# Side-chain changes in a nanobody against ribosomal RNA small subunit methyltransferase G

The target was ribosomal RNA small subunit methyltransferase G from Pseudomonadota: MASRHSPQTAAQPDAADKAQALRLTPVSRETETRLDAYLDLLRLWQAKTNLVAPSTLPQLWTRHVADSLQLLALAPTARRWLDFGSGGGFPGIVLACAMAEHDGGHVTLVERNAKKAAFLREALRVTGAPGTVMLADIGDNVDRFPRALDCITARAVAPLHQLIGFAAPLMTEGSKVLFLKGQDVEAELTEATKYWKIEPQLHASLTGGQGWIVELDRIVRHAPSTTNPEAAAHDRH

The starting binder was a 115-residue nanobody: QLQLVESGGGLVQAGGSMRLSCAASRNDDLALMGWHRQAPGKQRELVAKIFLEFANYADSVKGRFTISRDNTKNTVYLQMNSLKVEDTAVYYCAAISSKTGQQYWGQGTQVTVSS

The two are predicted to dock like this:
């Protein structure tokens, strides 16, 4: 019976990766179980649908799940979420799994790719997580998105200034955005301030490396009287 | 190896002012710089941070403290006004490299506010 505990090949879940992620971003056993089901499904679909970069498959928990879970600490009372460009479900499905424990918890996931949207629907089904998938292009469908949102998220789906533009009409008092960005965040913030009056908070990702979280709770388009005339010209939507 | 060197700490009367400085030994790639503090028997806490032109403050110091950055000297400053006894702590400079994501800490400088 001792041979049944032998090390497994890379095709098995990485228990060390999971343990590290859950030390950084603890969750309940109920949420952990939903996330296990989600990642099992992701591994099955990855061979036919490119849901994550293949190089990150050995580190799904630390590179993707913990990266998503850290957003909960920045929006601890948020229940109603919208995730732009959900892709393989990060952060949207992970957030939905966490929201299953909360009355009124819900995540709307926006994805333009039909195969990825089908995956996201199946992920919601197998996890029982509260969510809705919208097969849509973000820019063409802002008027169809839900209102009364607590938080809007995105990871690497569009330039920051465009994401801010998509989010701005959806913001209400108490809303915030949490956008996951990489090492180009400085240049992206510089560009965004040409169009938007913002007071961001920058958080280094708990998962390390070159990741950042951009937090905004107020977005105002630059008025014509600003010292940045290029921002006024960009406001055509 | 990048090093952060704090200066400017010391003893000050309540209501007074003090300016802390933190110089980095290399110029480049520090995206986020800031100040943390640790009072006796308490956990280290963020005081202020600056990323590009965007400064953020702990609620306890907002309106009294100002963080600023001089990129030509590779230095971050903390101007502390209207000091209170509860501001007494060791103040640490911190920075995060944009190139590597690595976080660096200074050795700390003592600030003591007397009544």

Numbering runs sequentially along each chain and follows no antibody scheme. All residues cited from 183 upward belong to the target.

The target site included a helix bearing V185, E186, L189 and T193, a loop residue, P200, and strands bearing Q201 to A204 and W212. In the binder's CDR2, F51 lay against V185, E186, L189, L202 and W212, while L52 met E186 and L189, and F54 met T193 and P200. Binder K49 and N56, also in CDR2, hydrogen-bonded to the backbone of L202 and P200, respectively. A31 and L32 in CDR1 and I96 in CDR3 gathered around target W212.

All structures and binding outcomes here were computed, and none was measured. Each mutant was built from and compared with the best design so far, called the reference.

## A31->S + K49->D + F51->Y + L52->Y

The mutant A31->S + K49->D + F51->Y + L52->Y was predicted to bind far worse than the starting design. It could not be placed reliably on the target, leaving only the old contacts as clues. Aspartate could not donate the hydrogen bond that K49 had made to target L202, and the other changes added hydroxyls at largely nonpolar contacts. Either may have hurt.

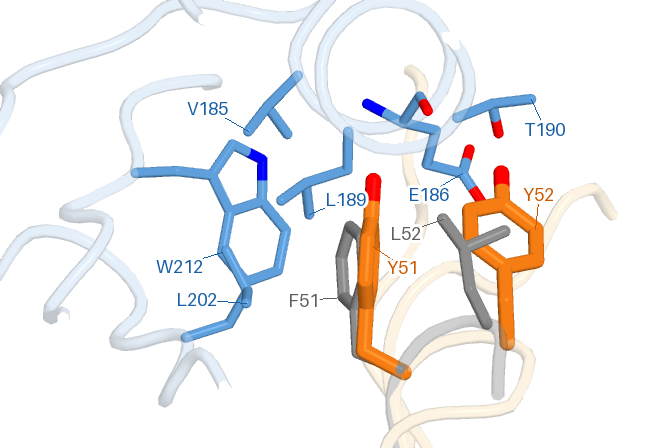
F51->Y and L52->Y are overlaid on the reference pose near target E186, L189 and W212, with old side chains gray, new ones orange and target residues blue. Each close-up shows one of several predicted models, with close polar atoms joined by dashes; the text follows the consensus of the predictions, so the two can differ.

## L52->W + T100->R

The calculation strongly disfavored L52->W + T100->R, and no dependable pose emerged. Tryptophan may have been too large for the leucine's place against target E186 and L189. Binder T100, in CDR3, had only grazed target G209 and Q210, but a long, charged arginine could also have interfered.

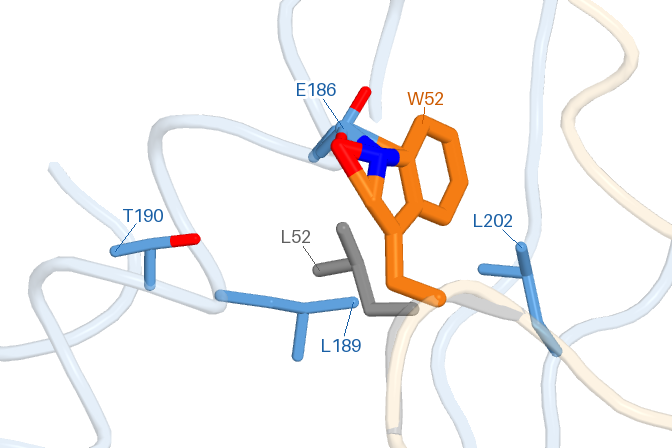
L52->W is shown with target E186, L189, T190 and L202.

## A55->E + S98->F

A55->E + S98->F gave a far poorer predicted binder. Binder A55, in CDR2, had made no consistent contact, and S98, in CDR3, had only brushed target Q183, E186 and Q210. With the mutant's placement uncertain, these marginal contacts did not explain the loss.

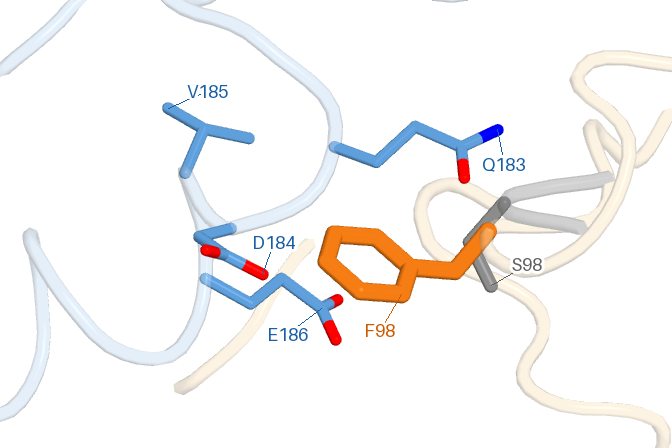
S98->F is shown beside target Q183, D184, V185 and E186.

## L32->R + K49->S + F54->N + I96->H

L32->R + K49->S + F54->N + I96->H was predicted to bind much worse, with no convincing complex. Polar groups replaced hydrophobic side chains that had covered target W212, A204, T193 and P200, and serine was probably too short to reach the target's L202 backbone. No single change could be blamed.

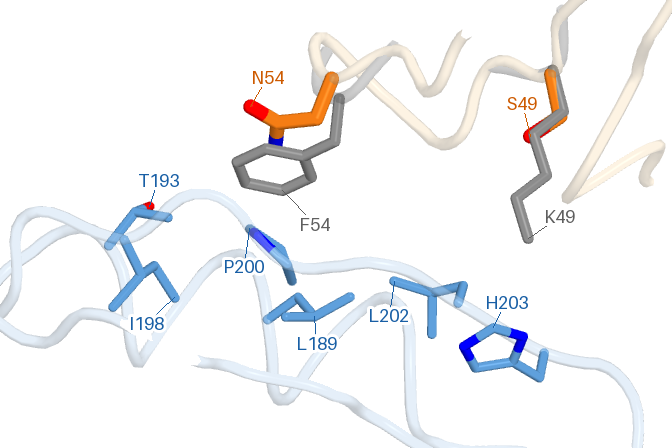
F54->N and K49->S are laid onto the reference pose near target T193, P200 and L202.

## L32->F + K49->R + L52->Y + G101->M

The combination L32->F + K49->R + L52->Y + G101->M was heavily disfavored by the calculation. Its binding geometry was unresolved, but every change added bulk. Crowding was therefore plausible at target W212, L202 or the helix, or near target G209, which CDR3 residue G101 had skimmed.

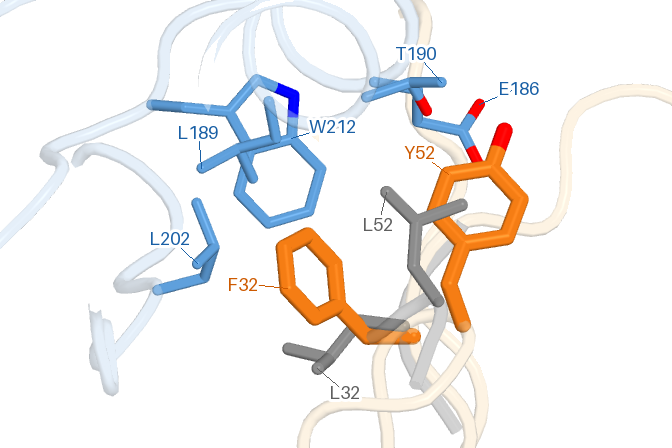
L32->F and L52->Y are superimposed on the reference pose beside target E186, L189 and W212.

## F51->S + L52->D

With F51->S + L52->D, the nanobody became a much poorer predicted binder and lacked a trustworthy pose. The changes removed hydrophobic surface that had rested on the target helix. Aspartate may also have been repelled by target E186.

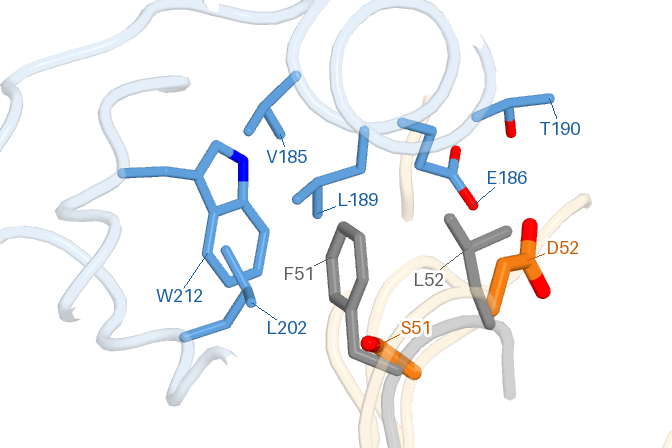
F51->S and L52->D are drawn on the reference pose with target V185, E186, L189 and L202.

## A31->V + F51->L + N56->L + I96->L

A31->V + F51->L + N56->L + I96->L was predicted to bind far worse and could not be positioned with confidence. Leucine could not reproduce the side-chain hydrogen bond from N56 to target P200. The other changes stayed hydrophobic but altered the shapes meeting target W212, which may also have mattered.

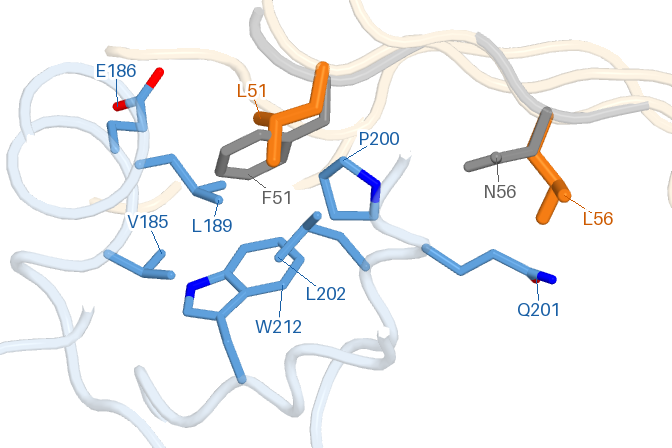
F51->L and N56->L are overlaid on the reference pose near target L189, P200, Q201 and W212.

## F51->D + N56->I

The calculation strongly disfavored F51->D + N56->I, yielding no reliable complex. In the old pose, a carboxylate would have faced nonpolar target V185, L189 and L202 as well as acidic E186. Isoleucine would also have forfeited the hydrogen bond to target P200.

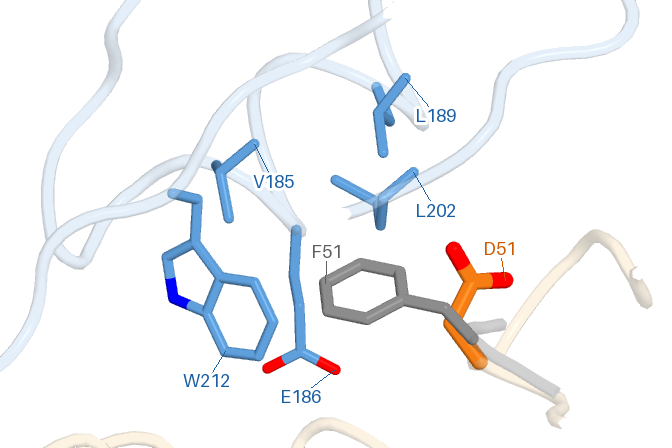
F51->D is placed on the reference pose among target V185, E186, L189, L202 and W212.

## A31->L + S98->F

A31->L + S98->F produced a far poorer predicted binder, of uncertain orientation. Leucine may have crowded target W212, where alanine had fitted. S98->F had now appeared in two disfavored mutants, but never alone, so its own effect was unknown.

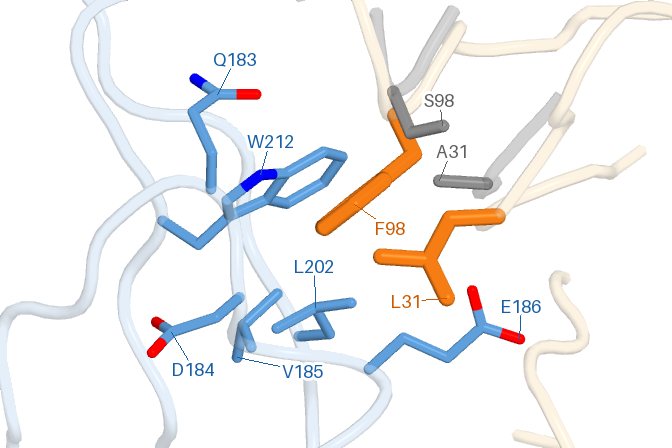
S98->F and A31->L are shown with target Q183, E186, L202 and W212.

## L52->V + S98->T

The pair L52->V + S98->T was predicted to bind much worse, again without a secure pose. Both new side chains branch close to the backbone and may have strained their loops. The shorter valine may also have fallen short of target E186 and L189.

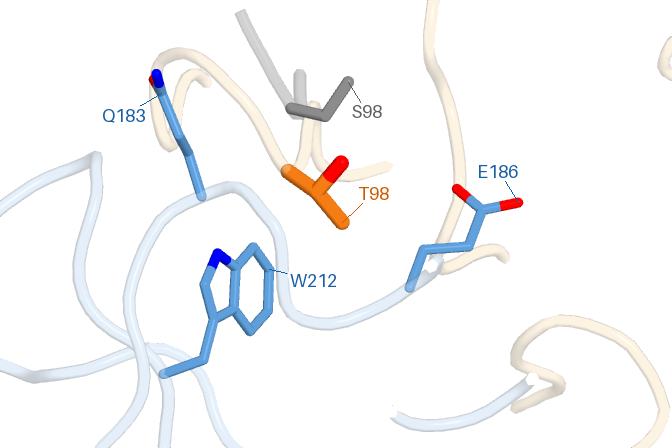
S98->T is shown near target Q183, E186 and W212.

## L32->K + F51->M

L32->K + F51->M was sharply disfavored by the calculation, and its contacts could not be assigned. Lysine brought a charge to the position beside target W212, while flexible methionine replaced a flat ring between the target's helix and strands. Either could have loosened the fit.

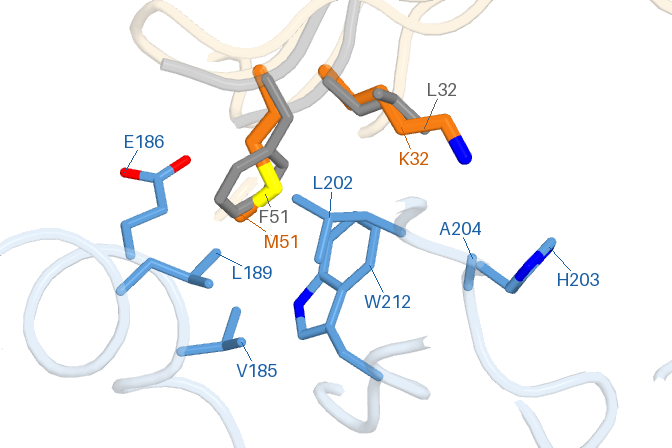
F51->M and L32->K appear with target L189, L202, H203 and W212.

## F51->V + S98->Y

F51->V + S98->Y made a much poorer predicted binder, so the starting design remained the reference. No credible pose was found. Valine probably could not span from target L189 to W212 as phenylalanine had, although the tyrosine's effect could not be separated.

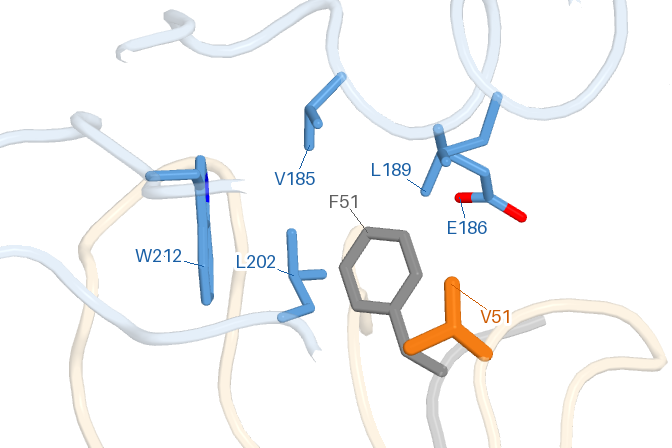
F51->V is shown among target V185, E186, L189, L202 and W212.

## D29->K + L32->Q

D29->K + L32->Q was predicted to bind far better, and both changes were carried into a new reference. Binder Q32 still lay against target W212, as leucine had, and added a hydrogen bond to the backbone of target L202. Glutamine plausibly suited this spot because its methylenes can rest on a ring while its neutral amide pairs with a strand backbone.

Position 29, in CDR1, had no lasting contact before or after. The contacts thus pointed to Q32, but an indirect benefit from the charge reversal could not be excluded.

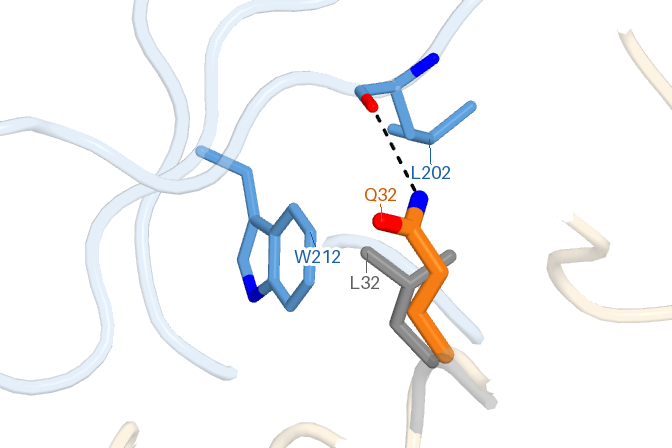
L32->Q is shown beside target L202 and W212.

## Q32->R + S98->T

Q32->R + S98->T was a far poorer predicted binder than the new reference and was dropped. In that reference, Q32 hydrogen-bonded to target L202, and S98 to target E186. The mutant had no dependable pose, but the longer, charged arginine and the branched threonine could each have disturbed one of these bonds.

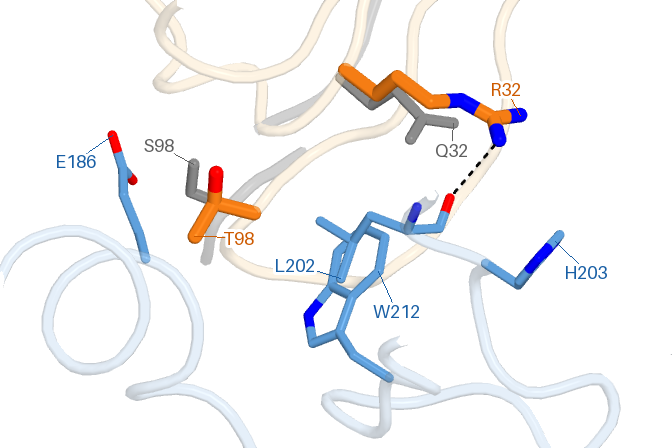
Q32->R and S98->T are shown with target E186, L202, H203 and W212.

## D28->T + L30->K + A31->Y + S98->F

The calculation favored D28->T + L30->K + A31->Y + S98->F over the reference, and all four changes were kept. Binder F98 gave up the serine's hydrogen bond to target E186, settled against E186, L202 and W212, and hydrogen-bonded to W212 through its own backbone. In CDR1, positions 28 and 30 still made no steady contact, and Y31 lost the alanine's contact with target W212.

Unchanged residues shifted too. Binder F51 left target E186 and W212 and reached P200 and Q201. Binder N56 gained a hydrogen bond to the target's L202 backbone, while the backbone of K99 lost one to target Q210.

F98 appeared to take over surface from F51. Because S98->F had also occurred in two disfavored mutants, any benefit probably depended on its context, perhaps Q32 or the other CDR1 changes.

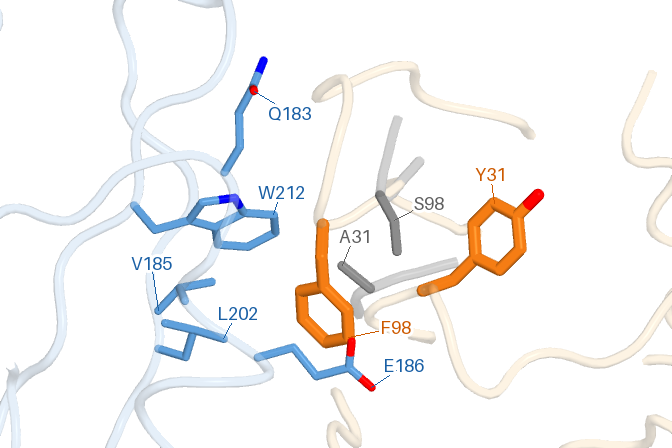
S98->F and A31->Y are shown with target V185, E186, L202 and W212.

## The final design and what the predictions favor

The best design combined D28->T + D29->K + L30->K + A31->Y + L32->Q + S98->F. It was predicted to bind far better than the start, with a confidently modelled interface.

Its sequence was: QLQLVESGGGLVQAGGSMRLSCAASRNTKKYQMGWHRQAPGKQRELVAKIFLEFANYADSVKGRFTISRDNTKNTVYLQMNSLKVEDTAVYYCAAISFKTGQQYWGQGTQVTVSS

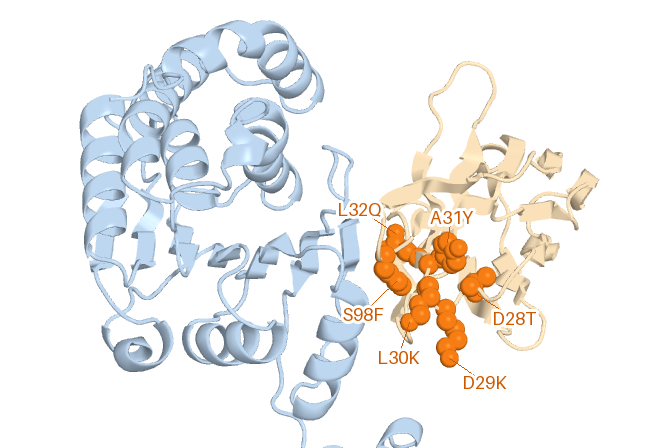
The whole final complex is shown with the target pale blue, the binder pale orange and side chains that differ from the start as orange spheres.

The predictions favored a binder that combined hydrogen bonds to the target's backbone with hydrophobic cover nearby. Polar binder residues Q32, K49 and N56 all engaged the backbone of target L202, and N56 also reached that of P200. Aromatic F51 and F54 and aliphatic L52 covered the target from the helix to L202. In CDR3, hydrophobic I96 and, in this context, aromatic F98 met target W212, with K99 against Q183.

The predictions argued against smaller or more polar replacements for binder F51, resizing L52, a positive charge at position 32, and removing the hydrogen-bonding groups of K49 or N56. Every mutant carried several changes, so these cautions remain inferences. The favored pattern kept CDR2 intact and placed a neutral amide at position 32 and an aromatic ring at position 98, both beside target L202 and W212.